# Fitting a helical minibinder to a plasmid killer protein

The starting design is a 68-residue minibinder with three helices, and the model cannot say with confidence how it sits on its target, a plasmid maintenance system killer protein from Pseudomonadota. All structures and effects on binding described here come from computation rather than experiment.

Target sequence: MIISFRHAGLQAFFETGSKARIRPDHAARLRRILGVLDGASSIEQVRIPGYDLHKLGGNLAEFWSVKVNGNWRVIFRFDAGEVELVDYLDYH

Starting binder sequence: MSRVERILRKVERHGEPSPIVLWMVYERLLAMALAEGDLEGARRALELMRRLKPEYEEAEARRRRAAQ

Computed backbone of the complex, before any changes:
Amino acid sequence: MIISFRHAGLQAFFETGSKARIRPDHAARLRRILGVLDGASSIEQVRIPGYDLHKLGGNLAEFWSVKVNGNWRVIFRFDAGEVELVDYLDYH
Amino acid sequence: MSRVERILRKVERHGEPSPIVLWMVYERLLAMALAEGDLEGARRALELMRRLKPEYEEAEARRRRAAQ
């Protein structure tokens, strides 16, 4: 279950489908990723081919990354079955 | 600690999301509590929804206008 976002535009997309603050060509992929995250009860349910799921380190301990398209990623904290602080960024 | 209480503490710790996302969280807490037979958690979720309702309705109205 997703319980919080860091990216306000992604939060708006999750809530209403508004594409105003996301890349429109990412919408279908983001909707699928967010649906998987919101339904996940274990991190292994997010280990889907093509997602390139991997754990981050350092200041982002307990954060995970999944691939959207190109350099774009969705990152999130996964703790005790909850998905937290969901963010959407260009990974240069 | 119940799952309802644990999740509510996380929401408080991370800062509350928008009233619309928070309402969705509370709805799912209610459904989860009922499915698990956690009547106290269900009552708590309903109380939180009742208190949030004015802010939720205002936020929903603003979002509908912006989406036109």

## The first helix and its neighbours

The first candidate combines R6Y in the binder's first helix with V21Y in its second, and it ranks lower than the start. Both edits introduce a large aromatic ring, but neither design has a reliable placement from which to read a cause.

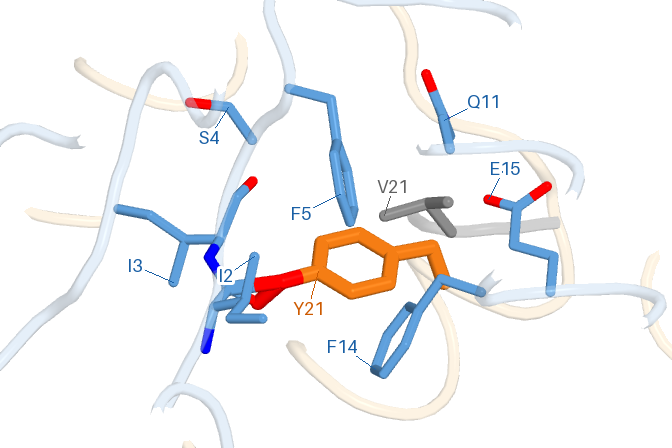
V21Y near target Phe5 and Phe14, with the old side chain in gray, the new one in orange and target residues in blue. Only one of the repeated predictions is pictured each time, with dashes for its possible hydrogen bonds; a bond that most other predictions lack is treated as absent in the text.

Pairing V11D in the first helix with S18Y in the following loop also comes out behind in the prediction. One edit adds charge and the other bulk. The docking remains uncertain, and the starting design is kept.

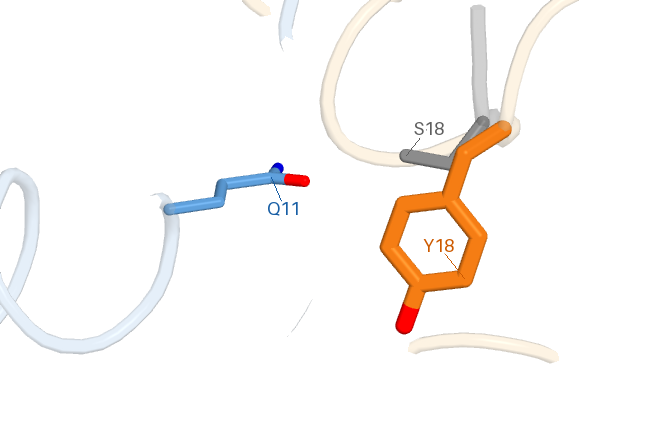
S18Y near target Gln11, with the old binder laid onto the new pose.

With I7V, predicted affinity increases. This first-helix edit removes just a methyl group, yet the binder now takes a defined position, with its Val7 against target Met1, Ile3 and Glu82. The smaller side chain may let the helix settle closer. This becomes the best design so far.

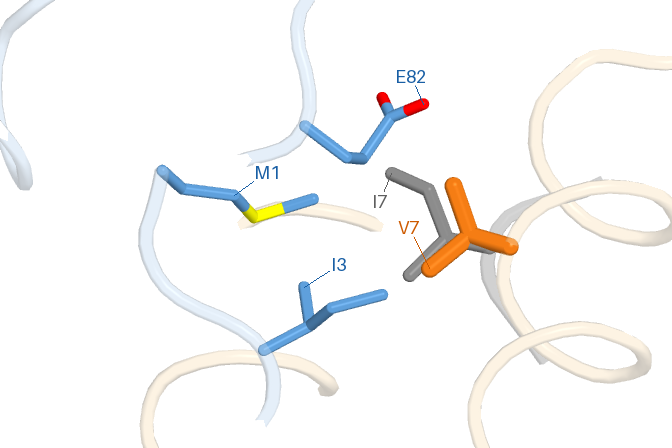
I7V with target Met1, Ile3 and Glu82.

## The second and third helices

V21K is predicted to be severely damaging. Binder Val21 rests on target Phe5 and Phe14, and with lysine there the model no longer finds a convincing complex. Burying a charge against these aromatic rings is probably costly, and valine stays.

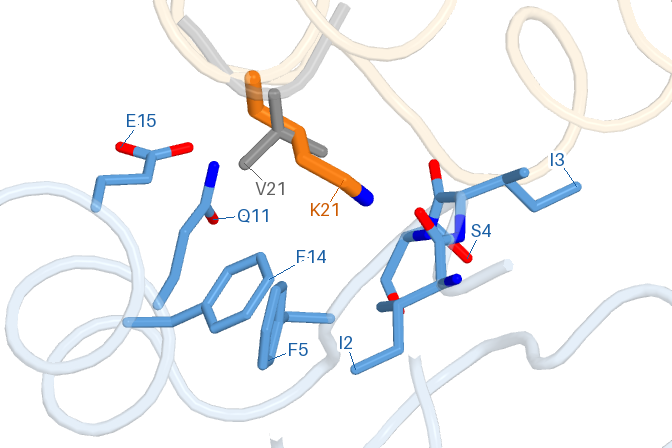
V21K with target Phe5, Phe14 and their neighbours.

E55A, in the third helix, leaves predicted affinity about the same. Neither glutamate nor alanine makes lasting contact with the target from this position, which fits the neutral result. The edit is not carried forward.

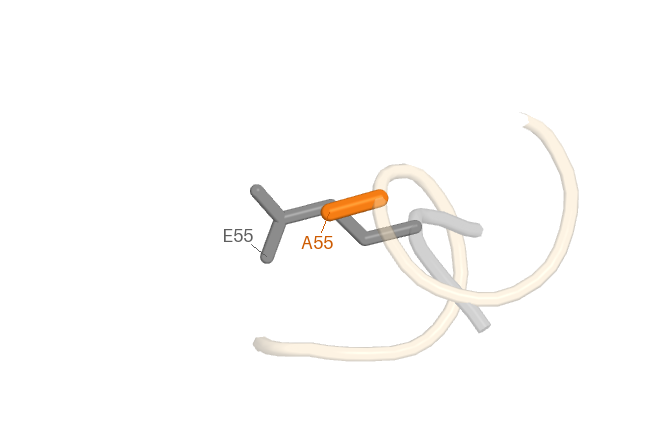
E55A, with no target residue close enough to be drawn.

A candidate with V21L and R28K, both in the second helix, comes out ahead in the prediction. Binder Leu21 keeps the contacts with target Phe5 and Phe14 and also reaches Glu15. Binder Lys28 preserves arginine's contact with target Met1 and salt bridge to Asp38, trading a hydrogen bond to the Asp38 backbone for packing against that residue. Leucine may cover the aromatic patch better, but other contacts shift too, and neither edit can take sole credit. Both are kept.

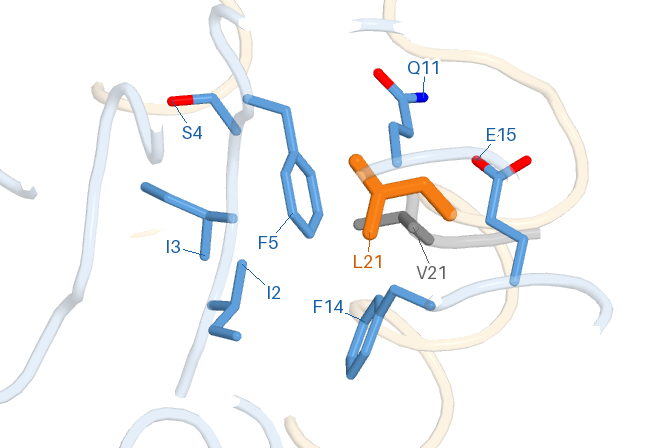
V21L with target Phe5, Phe14 and Glu15.

## The acidic strands and the aromatic patch

Together, K10H and S18K rank far lower than the best design so far. In the first helix, binder Lys10 forms salt bridges with target Asp79, Glu82 and Glu84 and a hydrogen bond to the Asp79 backbone. Histidine loses these, although it bonds to target Ser4. In the loop, binder Ser18 hydrogen-bonds to target Glu15, which lysine only grazes. Either loss could matter, and both edits are dropped.

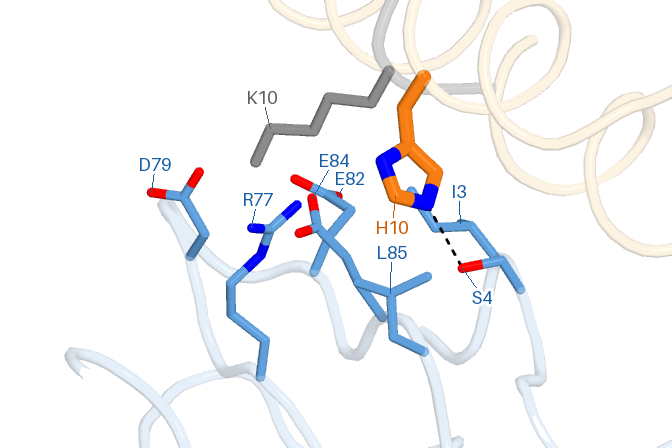
K10H with target Ser4, Asp79, Glu82 and Glu84.

L21R is expected to give a much weaker binder. Leucine's packing on target Phe5, Phe14 and Glu15 gives way to an uncertain placement of the whole binder. As with lysine, a charged side chain seems ill suited to this largely nonpolar spot.

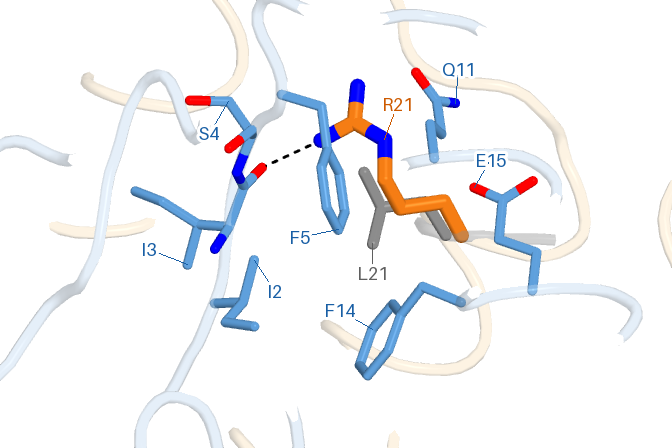
L21R with target Phe5, Phe14 and Glu15.

Predicted affinity decreases with L21M. Methionine still meets both target phenylalanines, and it exchanges Glu15 for Ile2 and Ile3. Touching more residues need not help, perhaps because a flexible side chain pays more to be held still. Leucine remains.

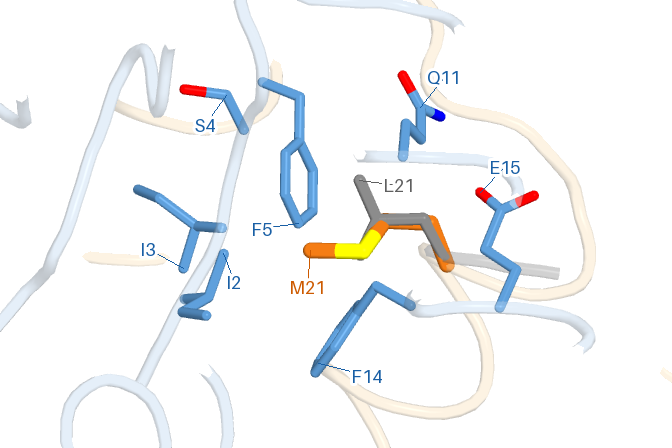
L21M with target Ile2, Ile3, Phe5 and Phe14.

The first-helix pair R3A and H14G ranks lower and is set aside. Binder Arg3 forms a salt bridge with target Glu82, while binder His14 lies against target Ser4, Glu84 and Leu85 and hydrogen-bonds to Glu84. Neither replacement keeps a steady contact. Glycine may also loosen the helix, but the effects of the two edits cannot be separated.

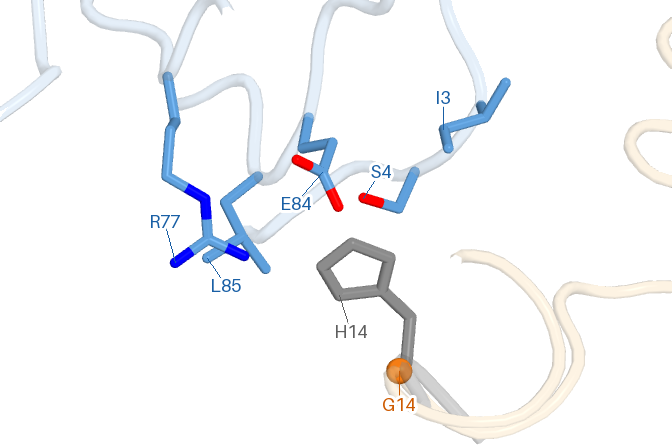
H14G with target Ser4, Glu84 and Leu85.

L21I comes out behind in the prediction. Isoleucine retains leucine's partners and adds target Gln11, but farther along the helix, binder Lys28 and Leu29 lose their packing on target Asp38 and Met1, respectively. Branching next to the backbone may change how the helix lies.

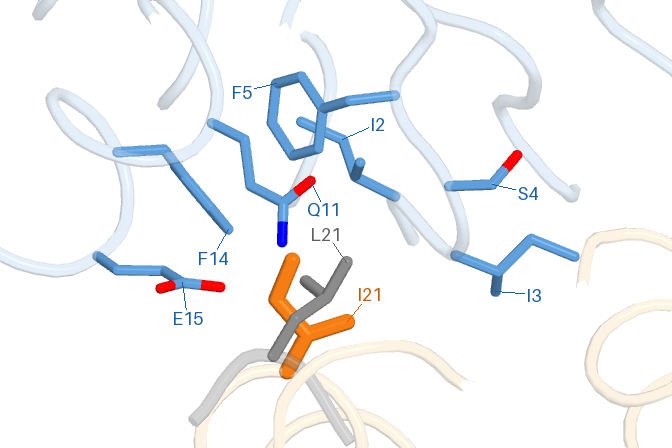
L21I with target Phe5, Gln11, Phe14 and Glu15.

With K10R, predicted affinity decreases sharply. Arginine keeps the salt bridges to target Asp79 and Glu82, loses the one to Glu84, and shifts its packing from Glu82 to Asp79. These modest changes do not fully explain so large a drop, though the broad guanidinium group may fit less well than lysine's compact tip.

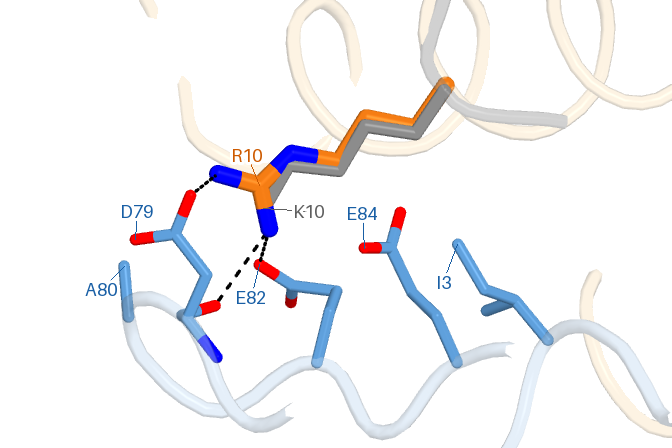
K10R with target Ile3, Asp79, Glu82 and Glu84.

K10L also ranks below the best design so far, though less severely. Leucine lies against target Ile3, Glu82 and Glu84 but cannot form lysine's salt bridges or its hydrogen bond. Since an uncharged residue fares better than arginine, shape appears to matter alongside charge. Lysine is retained.

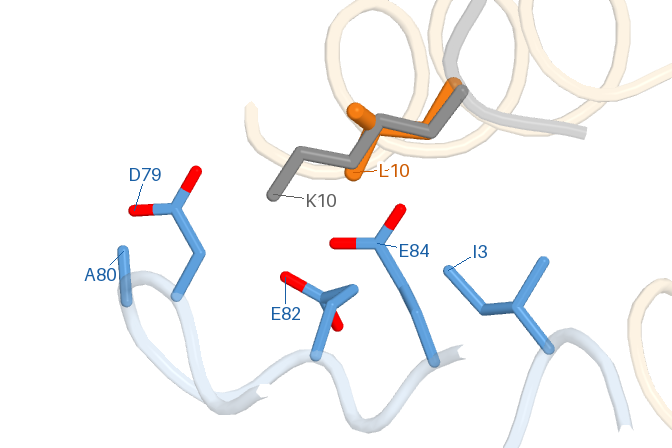
K10L with target Ile3, Glu82 and Glu84.

L21H is predicted to be damaging. Histidine keeps leucine's partners, adds target Ile2 and Ile3, and hydrogen-bonds to the Ile2 backbone. The new bond may not repay the cost of taking a polar ring out of water.

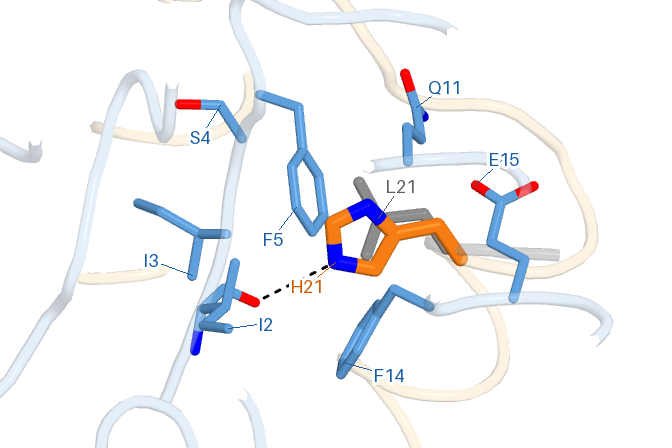
L21H with target Ile2, Ile3, Phe5 and Phe14.

The L21S candidate ranks far lower. Serine hydrogen-bonds to target Gln11 and Glu15 but no longer touches Phe5 or Phe14. Polar bonds at the edge of the patch seem a poor substitute for covering its rings, and the binder keeps Leu21.

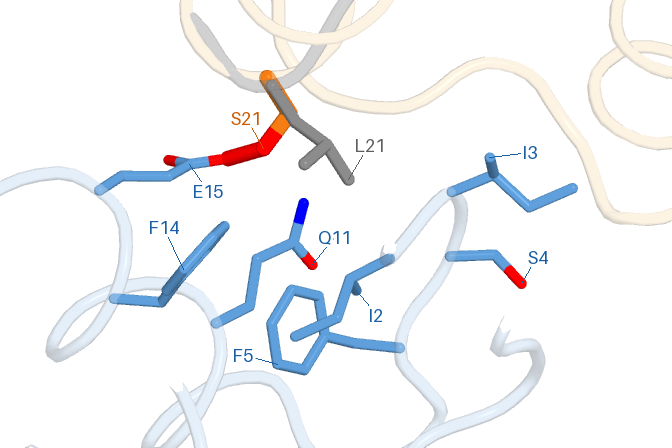
L21S with target Phe5, Gln11, Phe14 and Glu15.

## Around the target helix from Gln11 to Thr16

R63I, in the binder's third helix, is predicted to be advantageous. Both side chains rest on target Thr16, so the contacts do not explain the gain, although isoleucine may suit threonine's methyl group better. Elsewhere, binder Leu21 stops packing against target Glu15. The edit joins the best design so far.

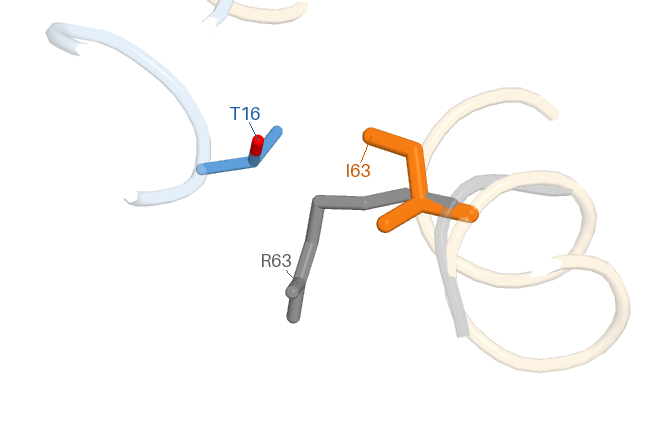
R63I with target Thr16.

The S18N candidate is expected to be a weaker binder. Binder Ser18 hydrogen-bonds to target Glu15, whereas asparagine only brushes Gln11 and Glu15. Serine's short reach probably places its hydroxyl well for that bond, and it stays.

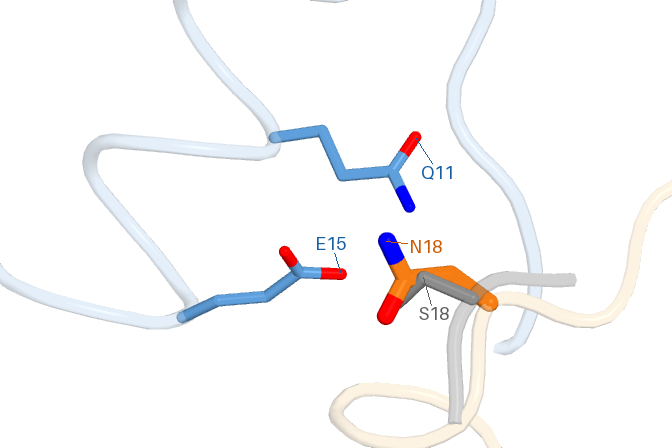
S18N with target Gln11 and Glu15.

L21R, now tried in the design carrying R63I, comes out far behind in the prediction. Binder Leu21 here covers target Phe5 and Phe14 while its backbone hydrogen-bonds to Glu15. With arginine the docking again becomes unreliable, supporting the inference that this patch resists charge.

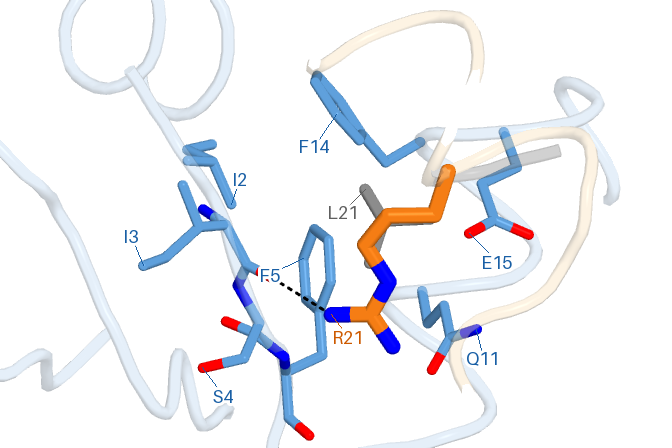
L21R with target Phe5, Phe14 and Glu15.

The loop edit P17K ranks higher and is kept. Neither proline nor lysine holds a contact with the target, so the effect may be indirect. Neighbouring binder Glu16 gains a hydrogen bond to target Gln11, perhaps because removing proline frees the loop. The gain comes even though Glu16 approaches the like-charged target Glu15 and binder Lys10 loses its salt bridge to target Glu84.

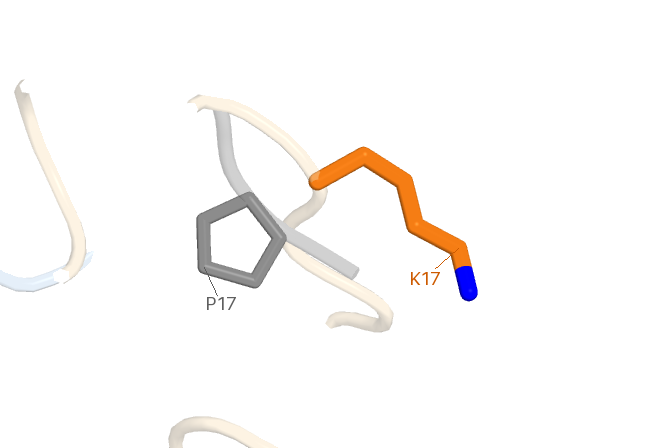
P17K, with no target residue close enough to be drawn.

## The whole interface

The best design overall carries I7V, P17K, V21L, R28K and R63I. It ranks far higher than the start, and its interface is predicted with confidence.

Final binder sequence: MSRVERVLRKVERHGEKSPILLWMVYEKLLAMALAEGDLEGARRALELMRRLKPEYEEAEARIRRAAQ

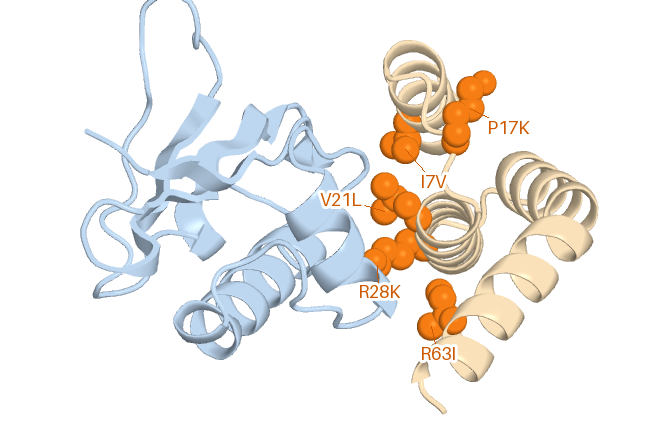
The final complex, with the target in pale blue, the binder in pale orange and side chains that differ from the start as orange spheres.

Along the target's acidic strands, the predictions favor a positively charged helix. Binder Lys10 pairs with target Asp79 and Glu82, and neither arginine nor leucine matches it. Binder Arg3 and Arg6 also pair with target Glu82, and binder His14 bonds to target Ser4 and Glu84. Nearby, valine is preferred to isoleucine at binder position 7.

Over target Phe5 and Phe14, the predictions favor leucine at binder position 21. Methionine, isoleucine and histidine fall short, while serine, lysine and arginine are the residues most clearly to avoid. Farther along that helix, binder Met24, Val25 and Leu29 extend the nonpolar contact across target Phe14, Ile3 and Met1, and binder Lys28 pairs with target Asp38.

At the rim, the favored binder has a small hydrogen-bonding serine at position 18 for target Glu15, a nonpolar isoleucine at position 63 against target Thr16, and lysine rather than proline at loop position 17.